Q: The target is an ASCH domain-containing protein: METTPKESAPLTVTYPGAAYWAFGDSPQMADELGALVVGGIKTATCCSLQAYQQDASSPRIGDYSVILNGRERPLAVIRTTALRLLRFCDVTAEMAAKEGEGDLSLAYWRETHRAFFERAGHWSEEMALVVEEFMLVATL

The starting nanobody, numbered sequentially, is: EVKLVESGGGLVQPGGSLRLSCAASGSLSRLNVMGWYRQTPGKQRDLVADISSNGTTNYGDSVKGRFTISRDNTKNTVYLQMNSLKPEDTAVYYCYGFMRSGFEYWGQGTQVTVSS

Computed backbone of the complex, before any changes:
């Protein structure tokens, strides 16, 4: 039996329709947060409800996403397992820990995410968020 | 930081065509959604067209059938082919980009004027 070099099917064949995106707003954040996903530490992410609704490719429960690293290269495949509508002020310590950042505390989450949404030009305690939970499907 | 640069605007006669382009540059410039909004003086910006990273397109009702949006992901560039232009298409056209992490980006705008 002839053996060929190990080749995977293209991502577009294995995960048709998957959205491609990176975490964060910088190459450094994309690398850091992506590594947390690969390490099994990060199992959730969030965005504003407005941002979620503006993107026709926003994940629905069961959808696959290809996560990019800071050089915009595929790093991992995730699958969305839950979507939750919450206000910023209603994020719990348990949900914050699932985002995997820093010391995993709610205080750290609030500080970093307030700064993040302020850079995006809109932050309030009452802002609506879509919190997405996901499972790691493959590392690339 | 992502920057959006439009080109291709100008003056054209009714019934004519223009092609707008918008290139995204900077770190993480592969945006989830890219597209175009337009604004006339005294009015809010209206969606003209957008296109998602998976190729899904949306068009404003007044431009359906006349305008076509496309994107080249290798160049992080979006194009708007505008055919059968009418005087009511006169506006400043803004490139729009969205990174799913929550950031929106806007270009400086390019003027399109349709008049005889």
């Amino acid at each position: 039996m002839e053996t060929t070099p190990k080749e995977s099917a293209p991502l577009t064949v294995t995960y048709p329709g998957a959205a491609y995106w990176a975490f964060g707003d910088s190459p450094q954040m994309a690398d850091e947060l992506g590594a947390l996903v690969v390490g099994g530490i990060k199992t959730a992410t969030c965005c504003s409800l407005q941002a979620y609704q503006q993107d026709a490719s926003s994940p629905r429960i069961g959808d696959y996403s290809v996560i990019l690293n800071g050089r915009e290269r595929p790093l991992a495949v995730i699958r969305t397992t839950a979507l939750r509508l919450l206000r910023f002020c209603d994020v719990t310590a348990e949900m914050a820990a699932k985002e995997g950042e820093g010391d995993l505390s709610l205080a750290y989450w609030r500080e970093t995410h307030r700064a993040f949404f302020e850079r995006a030009g809109h932050w309030s305690e009452e802002m609506a968020l879509v919190v997405e939970e996901f499972m790691l499907v493959a590392t690339l | 930081e992502v920057k959006l640069v439009e080109s291709g605007g100008g003056l054209v006669q009714p019934g004519g065509s223009l092609r707008l382009s918008c290139a995204a540059s900077g770190s993480l410039s592969r945006l989830n959604v890219m597209g175009w909004y337009r604004q006339t003086p005294g009015k809010q910006r209206d969606l003209v067209a957008d296109i998602s990273s998976n190729g899904t397109t949306n068009y404003g009702d007044s431009v359906k059938g006349r305008f076509t949006i496309s994107r080249d992901n290798t160049k992080n560039t979006v194009y708007l082919q505008m055919n059968s232009l009418k005087p009511e298409d006169t506006a400043v056209y803004y490139c729009y980009g969205f990174m799913r992490s929550g950031f929106e980006y806007w270009g400086q705008g390019t003027q399109v004027t349709v008049s005889s």

A: All structures and binding effects here are computed rather than measured.

Q: In the first round, would Leu28Gly change binding? This CDR1 leucine rests against target Ser26 and Pro27.

A: No, predicted binding is essentially the same, so Leu28 stays. Glycine only grazes the target, but binder Asn76 gains a hydrogen bond to target Glu72, perhaps compensating.

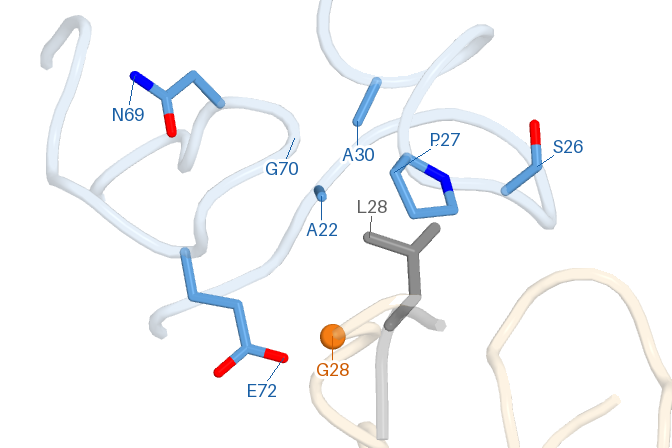
Leu28Gly near target Ser26, Pro27 and Glu72, with the old side chain gray, the new orange and target residues blue. Throughout, dashed lines are the polar contacts of just the one model drawn; only those that persist from model to model count as bonds in the text.

Q: Should Arg30Lys, Ser53Asn and Asn58Asp together be avoided? Arg30 contacts target Tyr20 and bonds through its backbone to Glu72; the two CDR2 residues only skim the target.

A: Yes, predicted binding drops. No reliable pose emerges, and no single mutation can be blamed.

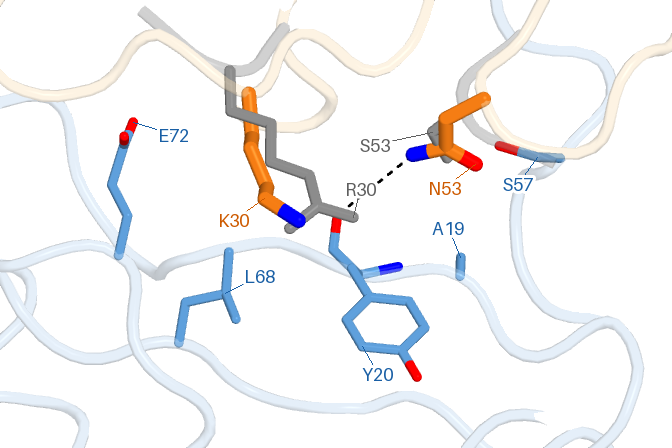
Arg30Lys and Ser53Asn near target Ala19, Tyr20, Ser57 and Glu72.

Q: Summarise the consequence of Arg100Ile. This CDR3 arginine lies against target Trp21 and Pro59 and forms a salt bridge with Glu132.

A: Greatly reduced predicted binding, with no trustworthy pose. Isoleucine probably lacks the reach and charge to serve both the rings and the glutamate.

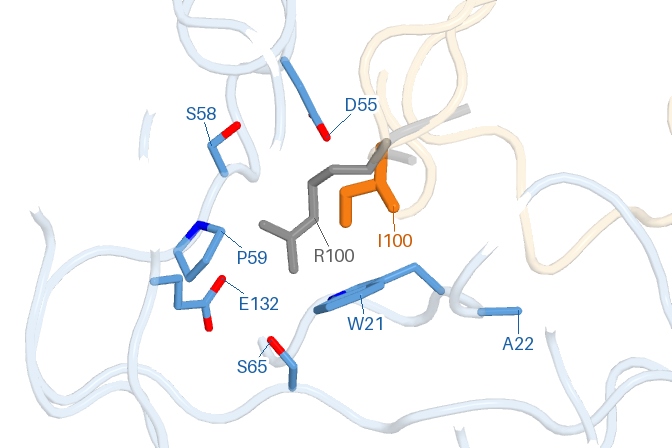
Arg100Ile laid onto the earlier pose, near target Trp21, Pro59 and Glu132.

Q: Is complex formation favoured by Phe98Leu in CDR3, where the ring touches target Ala51 and Asp55?

A: Favoured, in the prediction, making this the best design so far. Leucine meets target Gln54, and binder Asn32 gains a hydrogen bond to target Asp55, though binder Glu104 loses its bond to Gln54. The smaller side chain may let this helix edge settle closer.

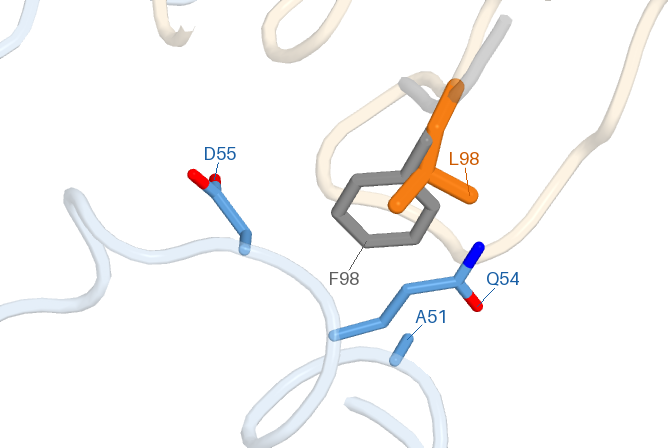
Phe98Leu beside target Ala51, Gln54 and Asp55.

Q: If Ser101Thr were the only difference from that design, would binding remain the same? The CDR3 serine touches target Phe116.

A: Yes, it is expected to, and serine stays. Threonine touches target Gly24 as well, but binder Ser52 and Met99 lose contacts. The extra methyl seems tolerable without helping.

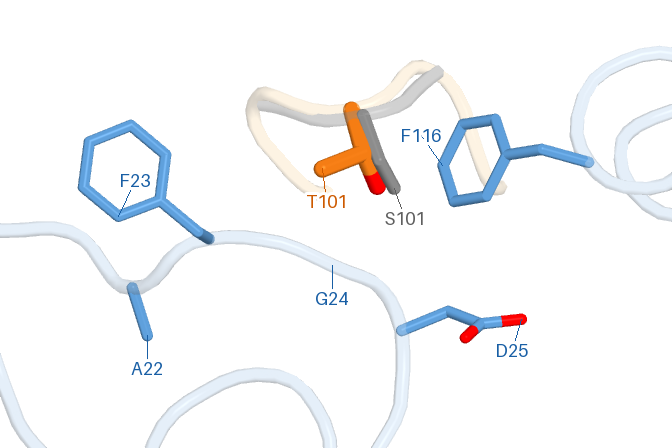
Ser101Thr beside target Gly24 and Phe116.

Q: What's the verdict on Leu28Gly, Asn54Asp and Gly102Phe together? Leu28 now touches target Asp25, Ser26 and Gly70, Asn54 in CDR2 meets target Ser57, and Gly102 in CDR3 grazes target Ala51.

A: Unfavourable, with far weaker predicted binding. Without a dependable pose, contacts cannot explain why.

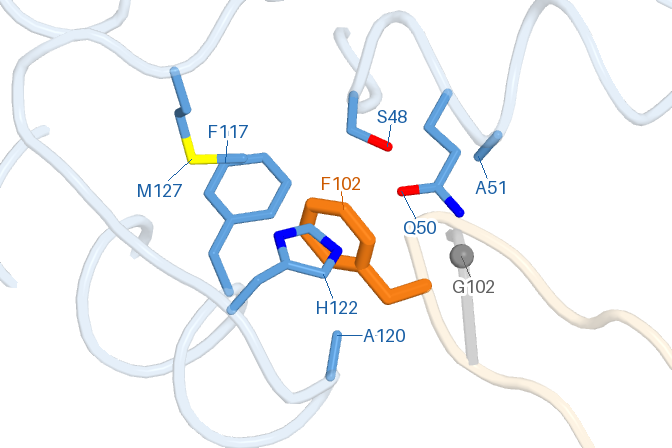
Gly102Phe laid onto the earlier pose, near target Ser48, Ala51 and Phe117.

Q: Asn58 only brushes target Ala56. Would Asn58Val bind any differently from the best design so far?

A: Essentially no differently, by prediction, so it is dropped. Valine is just as peripheral. Binder Asn54 gains a bond to the target's Gly17 backbone, while binder Arg100 loses contact with target Pro59.

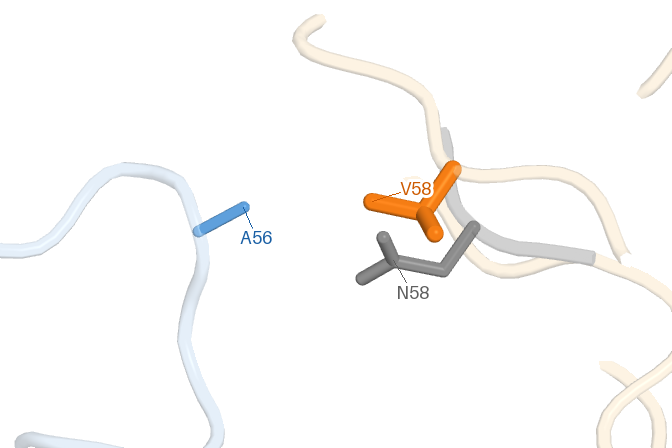
Asn58Val near target Ala56.

Q: Should Ser53Ile, Met99Asn and Gly102Phe together be avoided? Ser53 skims target Tyr20 and Ser57, Met99 in CDR3 leans on target Asp25, and Gly102 grazes target Ala51.

A: No, they greatly boost predicted binding, and all three are kept. The pose shifts: Phe102 nestles against target Cys47, Ala51 and Tyr52, Asn99 hydrogen-bonds to the target's Gly24 backbone, and Ile53 remains marginal. Binder Leu28 replaces Arg30 in bonding to target Glu72. Covering a nonpolar patch and satisfying a backbone group could both help, but Gly102Phe also appeared in an unfavourable trio, so credit belongs to the combination.

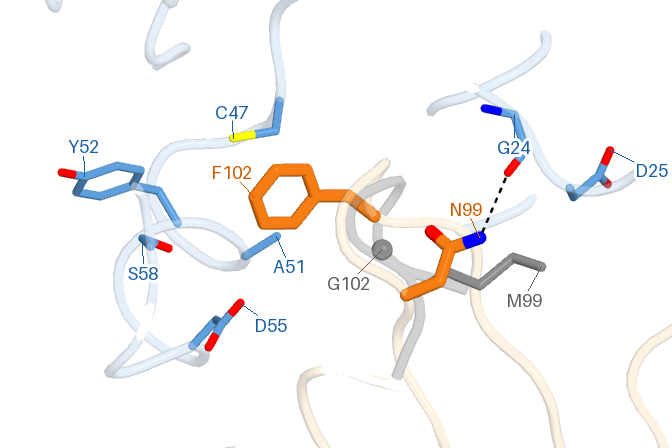
Gly102Phe and Met99Asn near target Gly24, Cys47, Ala51 and Tyr52.

Q: Summarise the effect of Phe103Arg. This CDR3 ring covers target Gly24, Asp25, Met29 and Phe116.

A: Sharply reduced predicted binding. Arginine keeps only Asp25 and Phe116. Despite the nearby acid, this spot seems to prefer a hydrophobic ring to a positive charge.

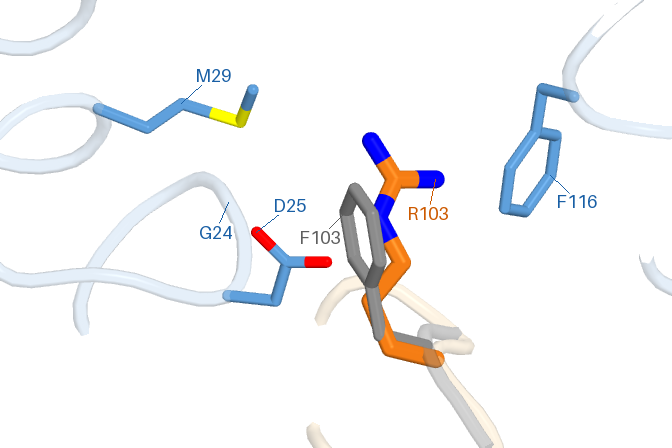
Phe103Arg among target Gly24, Asp25, Met29 and Phe116.

Q: Is complex formation favoured or disfavoured by Asn54Asp alone? The asparagine rests on target Ser57.

A: Neither, in the model, so Asn54 stays. Aspartate just brushes target Ala56 and Ser57, suggesting that the original contact contributes little.

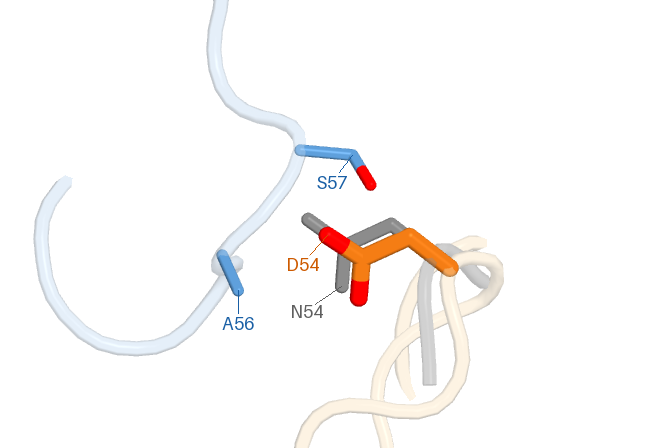
Asn54Asp near target Ala56 and Ser57.

Q: With Ser52Gly, Asn54Phe and Phe103His, would binding remain the same? Ser52 in CDR2 hydrogen-bonds to the target's Ala56 backbone, while Asn54 and Phe103 sit as just described.

A: No, it is predicted to decrease. The binder docks differently, with Phe54 against target residues including Ala22, Pro27 and Glu72. Gly52 hardly reaches the target and His103 has no stable contact. The new packing apparently cannot replace the old anchors, though the mutations' effects are inseparable.

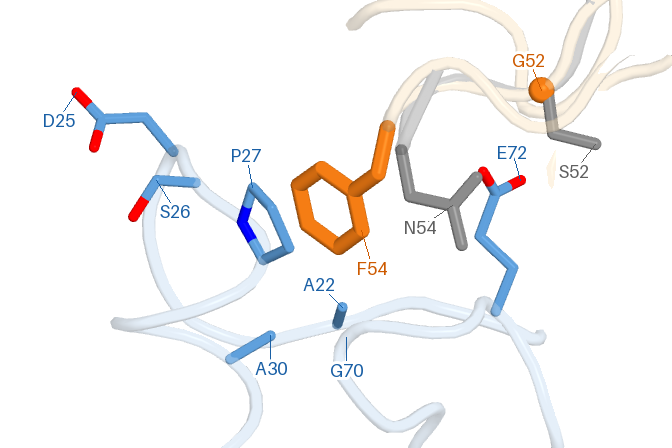
Asn54Phe and Ser52Gly, with the old binder laid onto the new pose, near target Ala22, Pro27 and Glu72.

Q: What's the verdict on Leu28Asp? Leucine now touches target Ala22, Ser26, Pro27 and Glu72, and its backbone bonds to Glu72.

A: Neutral: predicted binding is about the same, and leucine stays. Aspartate loses the packing but keeps the backbone bond, and binder Tyr105 gains contact with target Asp25. As with glycine, the leucine side chain looks dispensable.

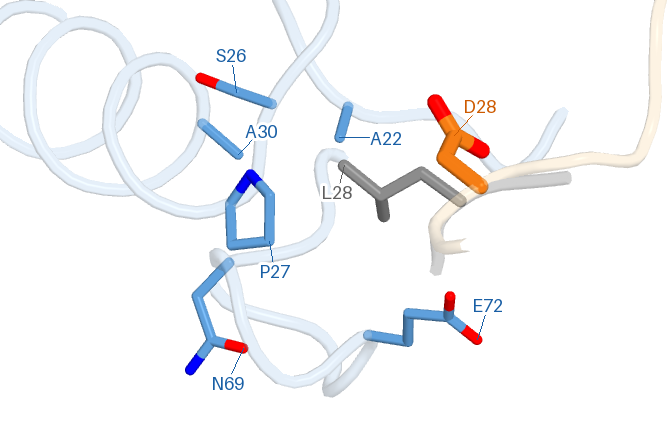
Leu28Asp near target Ala22, Ser26, Pro27 and Glu72.

Q: Would Ser101Leu alter binding? Serine now hydrogen-bonds to the backbone of target Ala22 and Gly24 and lies against Phe23 and Gly24.

A: Yes, the variant is predicted to bind far more weakly, with no reliable pose. Since threonine was tolerated earlier, this position probably needs a small side chain with a hydroxyl; leucine is bulkier and has none.

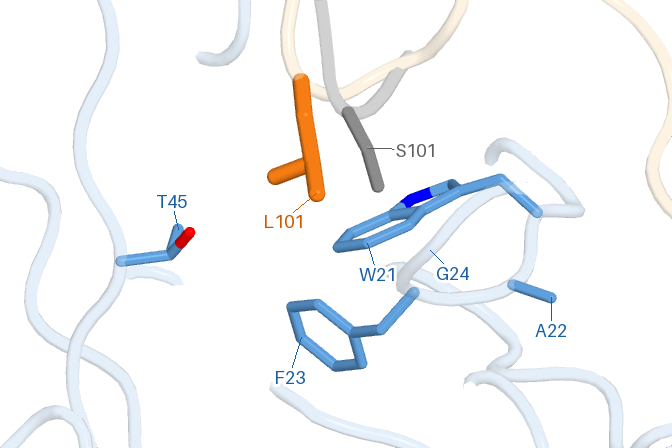
Ser101Leu beside target Ala22, Phe23 and Gly24.

Q: Should Tyr105His be avoided? This CDR3 tyrosine makes only glancing contact with target Asp25.

A: No, it improves predicted binding and is kept. Histidine's contact is equally faint, and binder Ser101 loses its bond to target Ala22, so the contacts don't explain the gain.

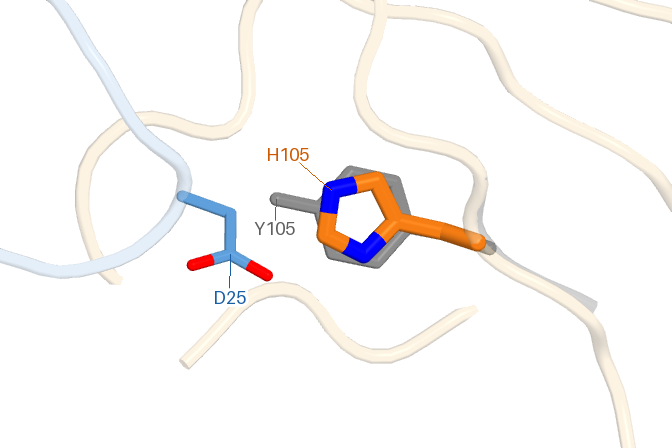
Tyr105His near target Asp25.

Q: Summarise the consequence of Val33Tyr. This CDR1 valine sits against target Gln54 and Asp55.

A: Greatly reduced predicted binding. The pose shifts and tyrosine scarcely reaches Gln54. Binder Ser101 regains its bond to target Ala22, but binder Asn32 loses its bond to target Asp55, and binder Asp50 and Tyr96 lose theirs to Gln54. The large ring probably pries this polar network apart.

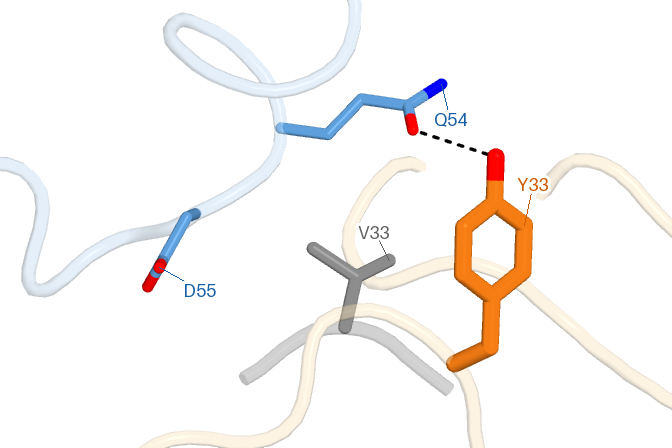
Val33Tyr beside target Gln54 and Asp55.

Q: Which design is best overall?

A: The one carrying Ser53Ile, Phe98Leu, Met99Asn, Gly102Phe and Tyr105His, predicted to bind far better than the start: EVKLVESGGGLVQPGGSLRLSCAASGSLSRLNVMGWYRQTPGKQRDLVADISINGTTNYGDSVKGRFTISRDNTKNTVYLQMNSLKPEDTAVYYCYGLNRSFFEHWGQGTQVTVSS

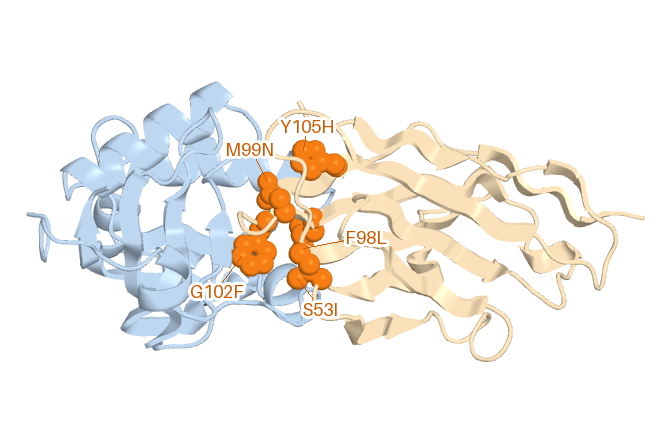
The final complex, with the target pale blue, the binder pale orange and side chains that differ from the start as orange spheres.

Q: What does this target want from a binder?

A: The predictions favour an interface led by CDR3. Binder position 100 suits arginine, spanning target Trp21, Pro59 and Glu132. Position 101 suits a small hydroxyl side chain beside the target's Gly24 loop, and 103 a hydrophobic ring against target Met29 and Phe116. Binder Phe102, against target Cys47, Ala51 and Tyr52, and the backbone-bonding Asn99 are supported only as a set with Ile53. Histidine is preferred to tyrosine at 105, for unclear reasons.

Around target Gln54 and Asp55, the predictions favour modest hydrophobic side chains, binder Val33 and Leu98, alongside hydrogen bonds from binder Asn32, Tyr37, Asp50 and Tyr96. Binder positions 28, 54 and 58 tolerate the single mutations tried. The changes to avoid are bulk at 33 or 101, loss of the arginine at 100, and a positive charge in place of the ring at 103.